# Side-chain replacements in a minibinder against an ImmA/IrrE family metallo-endopeptidase

The starting design, a 68-residue minibinder, lay with its second and third helices against an ImmA/IrrE family metallo-endopeptidase from Oscillospiraceae. All structures and effects were computed: each outcome came from an interface score given by a structure prediction model, rather than from an assay.

Target sequence: MLGISCSEIRKKVRRLVSRYKTSDPSELCRCMDIILCEADFGNSETAIKAMTMTVSRVSCIQYSRTLPDVVRHFIIAHELGHAVLHRRNHIDTGFFDDVSVTEREANLFAAELLFGESRELYEKMKNSEGSLFQFAAEYKVPYELLAYKIEIMKDEGYDVPELPYRPDSRFLGGNLWNEKCCNCG

Starting design sequence: SSEPKKILKKLKKVLEEKLKEAKDESVREKVKIYIPVVQNLIKDIPPSETAVTFARYLFDVMVRSVNQ

Co-folded model of the target and the binder:
Amino acid sequence: MLGISCSEIRKKVRRLVSRYKTSDPSELCRCMDIILCEADFGNSETAIKAMTMTVSRVSCIQYSRTLPDVVRHFIIAHELGHAVLHRRNHIDTGFFDDVSVTEREANLFAAELLFGESRELYEKMKNSEGSLFQFAAEYKVPYELLAYKIEIMKDEGYDVPELPYRPDSRFLGGNLWNEKCCNCG
Amino acid sequence: SSEPKKILKKLKKVLEEKLKEAKDESVREKVKIYIPVVQNLIKDIPPSETAVTFARYLFDVMVRSVNQ
Repeated sequence: MLGISCSEIRKKVRRLVSRYKTSDPSELCRCMDIILCEADFGNSETAIKAMTMTVSRVSCIQYSRTLPDVVRHFIIAHELGHAVLHRRNHIDTGFFDDVSVTEREANLFAAELLFGESRELYEKMKNSEGSLFQFAAEYKVPYELLAYKIEIMKDEGYDVPELPYRPDSRFLGGNLWNEKCCNCG
Repeated sequence: SSEPKKILKKLKKVLEEKLKEAKDESVREKVKIYIPVVQNLIKDIPPSETAVTFARYLFDVMVRSVNQ
């Protein structure tokens, strides 16, 4: 299945940040007239953390009321990626269409938005003595999200480490976020 | 009272009635997913013109989807 390229996703993110003068996901939702709602999805380990619905070009993002603030920030960025990139995934065509290509693209969008320009991140990585796993722990981000940013940096031509395996495109689904990435939440 | 919440409350009632009568397992699974989504929107959707538009479109789309 062919998807949206890293270059296209990076360009879309850079245009949004430039146009609205913010990289904050919640601020972008307000600027773009995307409805942002808190939701009660329950507390089970299998409960979803967020979702995006687009109906006739109007988008609504629901996010779990139980999310720690740091995690909520990342999850809203991911759902904003769906709202911007995946306008075809409205209720008429398949209400929870969670194909791995679209989840990967939403993760690339979130990584580009939240990590910002690659130059500064690259300099921090060059000055770090540890592995990519150690860098992610020090940066207090999930390894998977950093790995998506690394893919974008490789596409831009940065000399960054090879990944040992492809990140799980659904790492934000269920409780995967809490199990894999965040000791702070 | 907020107009988007009123539309969504009507939608929830339609979906609950559909769950009682539907025989098709695919339709039943859709309705079971839709009801909590609509219920969460009722709780927190802002009273804006965009929200009214969204609620109206969501009503039409969900009703069509479960009546196929």

In helix 2, the binder's Ile33, Tyr34 and Val37 touched target Phe95, while Val37 and Leu41 met target Met53. Binder Asn40 and Asp44 hydrogen-bonded to the backbone of target Asp40 and Glu38, respectively, and the following loop rested on target Ile35 and Cys37. In helix 3, binder Phe54 lay against the target's strand residues Ile35, Met53, Val55, Val58 and Cys60, and binder Leu58, Val61 and Met62 gathered around target Ile91.

Each design was compared with the reference, the best design up to that point. Replacements are numbered on the binder.

## Y34F

Y34F, in helix 2, was predicted to be neutral. Both rings packed against target Phe95, suggesting that the tyrosine hydroxyl added little. The reference kept Tyr34.

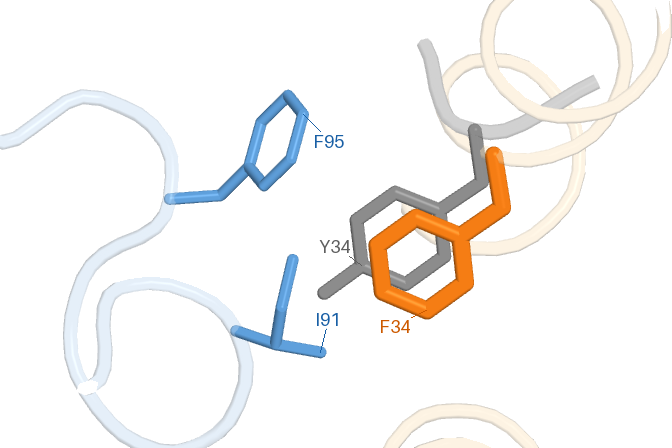
Y34F beside target Ile91 and Phe95, with the old side chain gray, the new one orange and target residues blue. The close-ups each come from a single predicted structure, whose polar contacts are dashed; the description keeps to bonds found in a majority of the models.

## D44K/F54I

The D44K/F54I design was far inferior by the score and was discarded. It could not be placed confidently on the target, so its contacts were unknown. Lysine might have complemented target Glu38 better than Asp44 did, whereas isoleucine probably could not span the hydrophobic patch covered by Phe54. Neither effect was isolated.

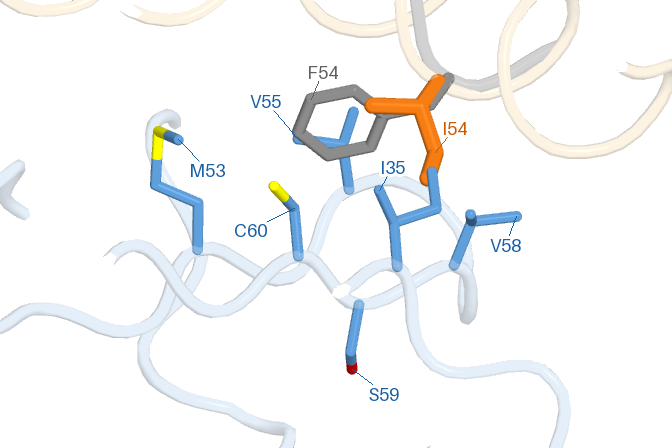
F54I laid onto the reference pose, with target Ile35, Met53, Val55, Val58, Ser59 and Cys60.

## I33F/S65Q

Together, I33F and S65Q were predicted to be beneficial, and this design became the reference. In helix 2, Ile33 had touched target Phe95, whereas Phe33 reached target Phe96 and Trp177, plausible partners for an aromatic ring. Near the end of helix 3, Ser65 had made no stable contact, and Gln65 only grazed target Ile91, Asp92 and Gly94. The pair alone did not show which replacement mattered.

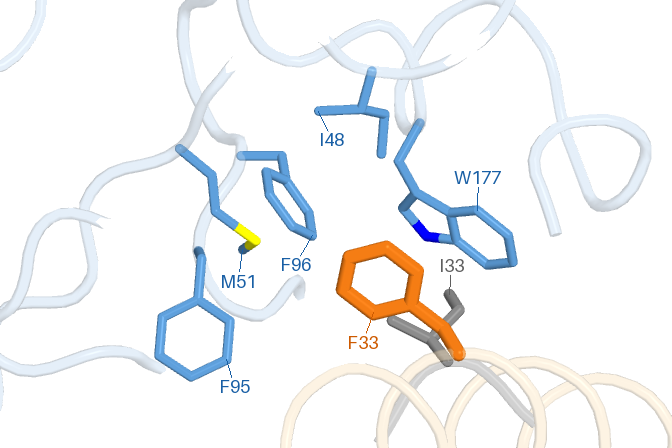
I33F with target Ile48, Met51, Phe95, Phe96 and Trp177.

## Q65G

Removing the new glutamine with Q65G left the score essentially unchanged. Glycine gave up the faint contacts with the target's Ile91 loop at no evident cost, which pointed to Phe33 as the likelier source of the preceding gain. Gln65 stayed in the reference.

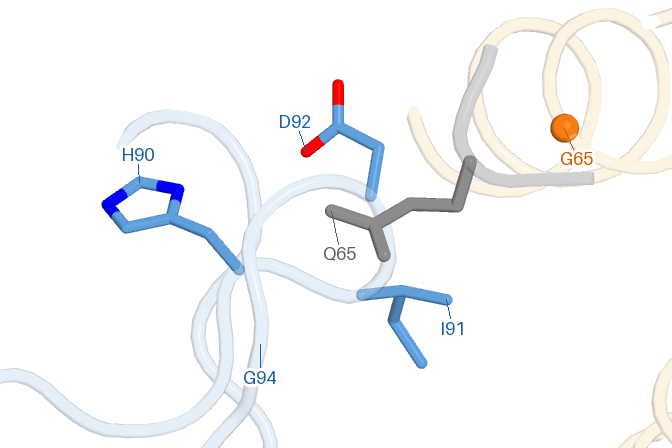
Q65G near target His90, Ile91, Asp92 and Gly94.

## Y57A

Y57A, in helix 3, was superior by the score and was carried forward. Tyr57 had lain against target Val55, Ser56 and Val58, while alanine touched only Val55. The loss of contacts did not itself explain the gain. The bulky ring may have fitted this turn of the target poorly, and alanine also favors a helical backbone.

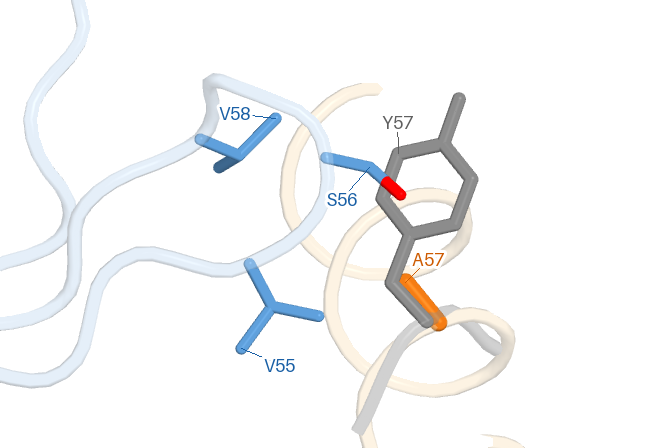
Y57A beside target Val55, Ser56 and Val58.

## L41F/P46M

A strongly deleterious effect was predicted for L41F/P46M, which was not retained. In helix 2, Leu41 had contacted target Gln62, and Phe41 added target Cys37, Met53 and Cys60. In the loop, Met46 lost the proline's contact with target Ile35, which binder Ile45 now touched. The larger ring may have crowded the strands, or the loop may have needed proline's rigidity.

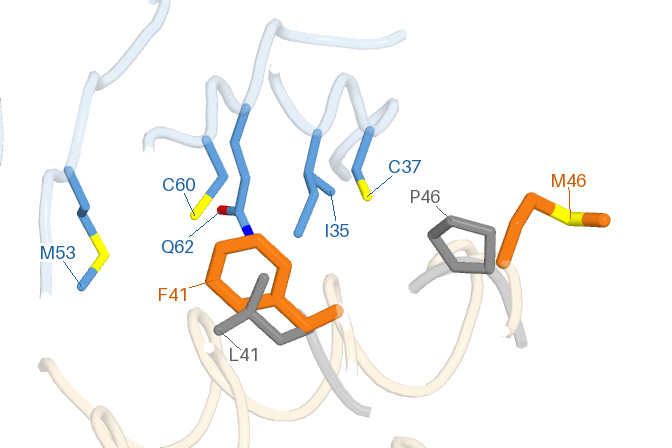
L41F/P46M with target Ile35, Cys37, Met53, Cys60 and Gln62.

## L58R/M62F

L58R/M62F, both in helix 3, scored far below the reference and was dropped. The model found no reliable binding mode. In the reference, Leu58 had only brushed target Met53, Val55 and Ile91, and Met62 had no consistent partner. A charged arginine facing those nonpolar residues was a plausible cause, although Phe62 could also have contributed.

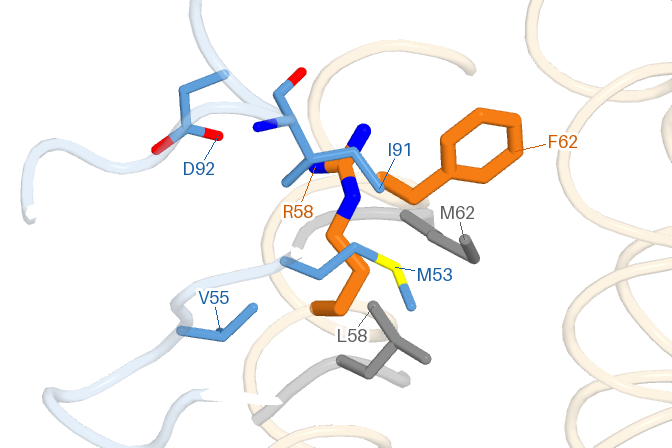
L58R/M62F laid onto the reference pose, with target Met53, Val55, Ile91 and Asp92.

## A51T

On its own, A51T was predicted to be highly deleterious, so Ala51 was kept. This helix 3 alanine had just reached target Ile35. Threonine packed against it more fully, but binder Pro46 and Thr50 both lost their contacts with the same residue. The branched side chain probably acted as a wedge where the loop and helix needed to approach closely.

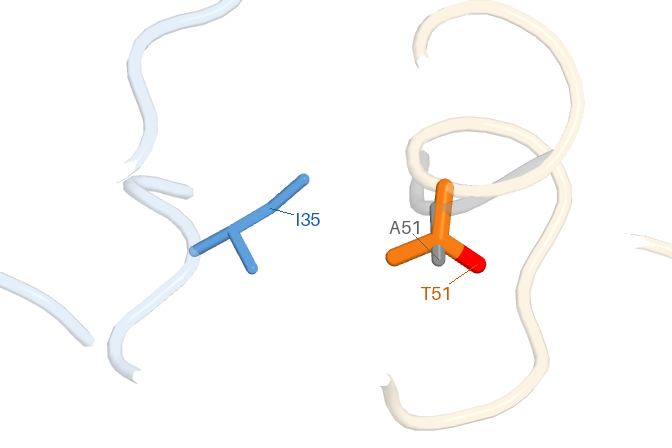
A51T next to target Ile35.

## D44T

The prediction for D44T, at the end of helix 2, was beneficial, and the design became the reference. Threonine kept the packing against target Glu38 and the hydrogen bond to its backbone, but no longer touched target Cys37. Elsewhere, binder Leu41 gained target Met53 and binder Gln65 gained target Ile91, while binder Thr50 lost target Val58. The likely advantage was that a neutral hydroxyl preserved the bond without placing a negative charge beside the glutamate.

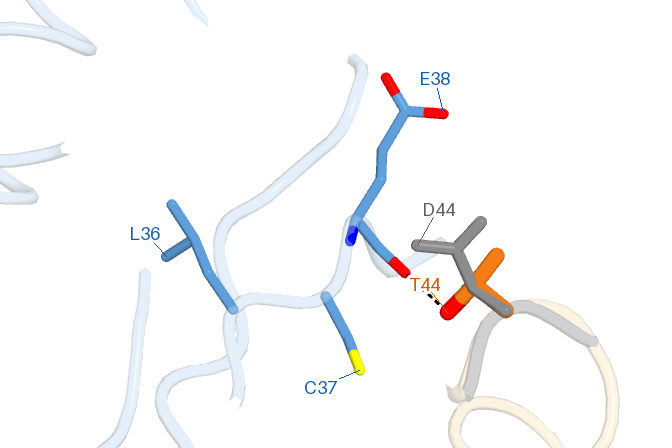
D44T alongside target Leu36, Cys37 and Glu38.

## V37K

By the score, V37K was greatly inferior and was not adopted. Val37, in helix 2, had packed against target Met51 and Met53. Lysine kept Met51 but exchanged Met53 for target Phe95, which binder Phe33 now also touched. A long, charged side chain probably suited this hydrophobic surface much less well than compact valine.

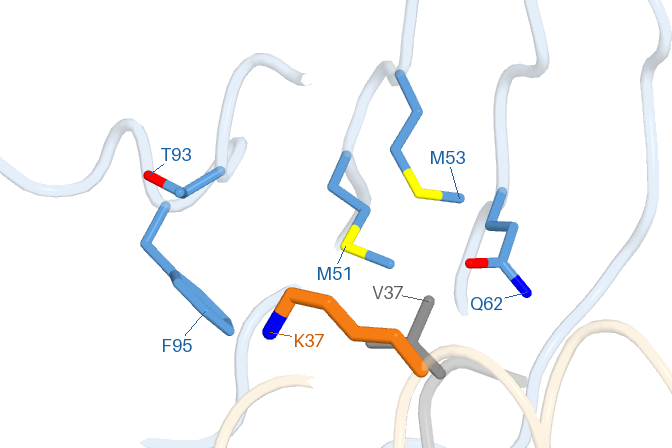
V37K among target Met51, Met53, Gln62, Thr93 and Phe95.

## V37Q/F54V

Combining V37Q with F54V was also predicted to be severely deleterious, and the reference stood. No trustworthy placement emerged. The design put a polar amide where valine had met the two target methionines and shrank the side chain covering the strand patch. Either change could have been responsible, and both positions had already been altered in designs that fared poorly.

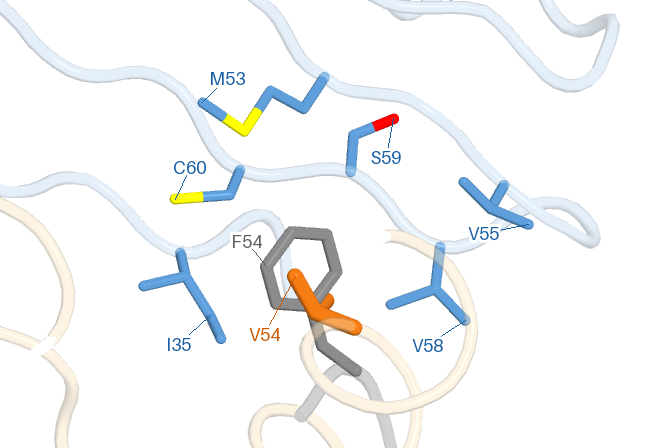
F54V with target Ile35, Met53, Val55, Val58, Ser59 and Cys60.

## N40Q/I45L

N40Q/I45L proved far inferior by the score and was set aside. Like Asn40, binder Gln40 packed against target Ala39 and Asp40 and hydrogen-bonded to the Asp40 backbone. In the loop, Ile45 had touched target Cys37, whereas Leu45 touched target Ile35. These modest differences did not account for so large a loss, though they hinted that side-chain shape mattered here.

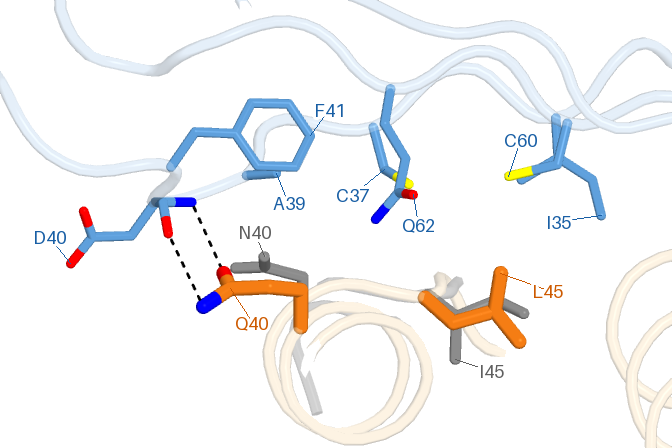
N40Q/I45L with target Ile35, Cys37, Ala39, Asp40, Phe41, Cys60 and Gln62.

## L58F/V61A

The net predicted effect of L58F/V61A was neutral, leaving the reference unchanged. Phe58 turned leucine's marginal contacts with target Met53 and Ile91 into firmer packing, while Ala61 largely withdrew from target Val55 and Ile91. Binder Val37 gained a backbone hydrogen bond to target Gln62, and binder Gln65 lost target Ile91. Added bulk at one helix 3 position may have offset its removal at the other.

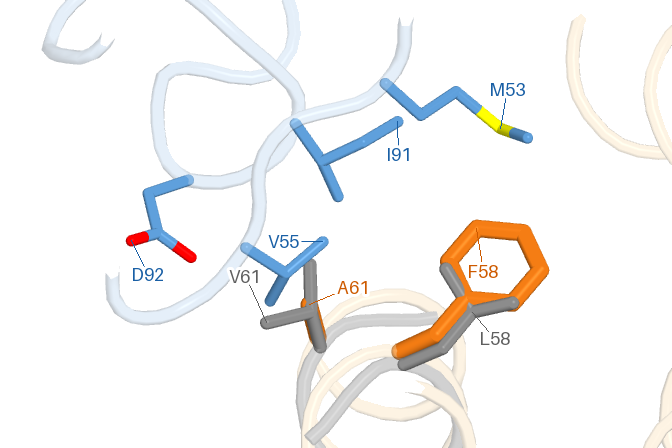
L58F/V61A near target Met53, Val55, Ile91 and Asp92.

## A57N/Q65S

A57N/Q65S scored about the same as the reference and was not carried forward. Asn57 kept alanine's contact with target Val55 and added a hydrogen bond to its backbone. Ser65 lost the packing and backbone hydrogen bond that Gln65 had by then formed with target Ile91. The changes may have cancelled, or both may have mattered little.

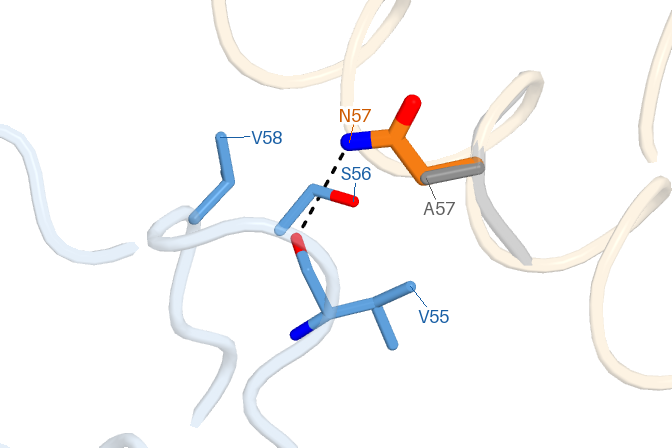
A57N beside target Val55, Ser56 and Val58.

## P36M/V61E

P36M/V61E was predicted to be beneficial and became the reference. Pro36 had lacked a stable target contact, whereas Met36 packed against target Phe41. Removing a proline may also have steadied helix 2. Glu61 retained valine's contacts with target Val55 and Ile91, presumably through its methylene groups. Binder Val37 gained a backbone hydrogen bond to target Gln62, while binder Leu41 lost target Met53 and binder Gln65 lost target Ile91. The gain could not be assigned to either replacement alone.

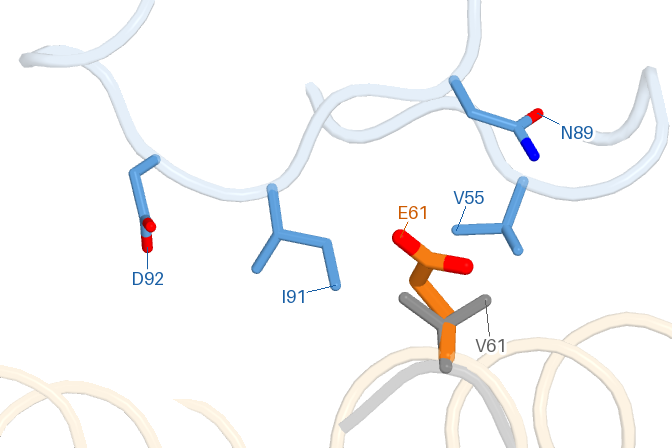
V61E with target Val55, Asn89, Ile91 and Asp92.

## Final design and target preferences

The best design overall carried I33F/P36M/D44T/Y57A/V61E/S65Q. It was far superior to the starting design by the score, and its interface was predicted with confidence.

Final design sequence: SSEPKKILKKLKKVLEEKLKEAKDESVREKVKFYIMVVQNLIKTIPPSETAVTFARALFDEMVRQVNQ

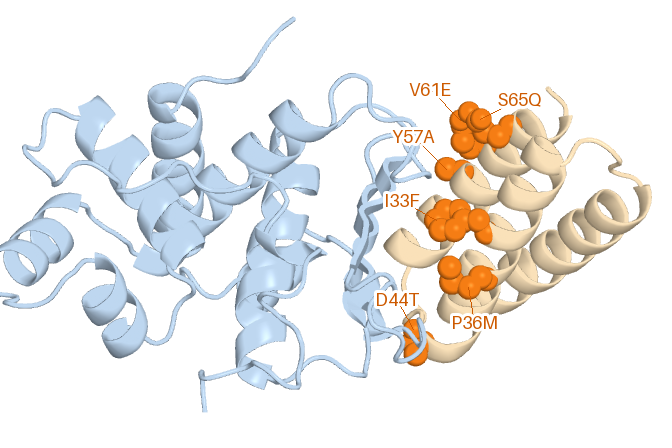
The final complex, with the target pale blue, the binder pale orange and side chains that differ from the start as orange spheres.

The predictions favored a hydrophobic core on the target's strands: binder Phe54 across target Ile35, Met53, Val55, Val58 and Cys60, and compact binder Val37 on target Met51 and Met53. Phenylalanine appeared to suit binder position 33, although its partner had shifted to target Met51 in the final model. Along the target's Glu38 to Asp40 stretch, the favored residues were neutral backbone hydrogen-bond partners, binder Asn40 and Thr44. Alanine was preferred over threonine at binder position 51 and over tyrosine at 57. Met36 and Glu61 were favored as a pair, while positions 34 and 65 tolerated the changes tried.

The clearest things to avoid, according to the predictions, were lysine at binder position 37, a branched residue at 51 and an acid facing target Glu38. Evidence from paired replacements also argued against shrinking Phe54, placing arginine at 58, or disturbing Asn40, Leu41, Ile45 and Pro46.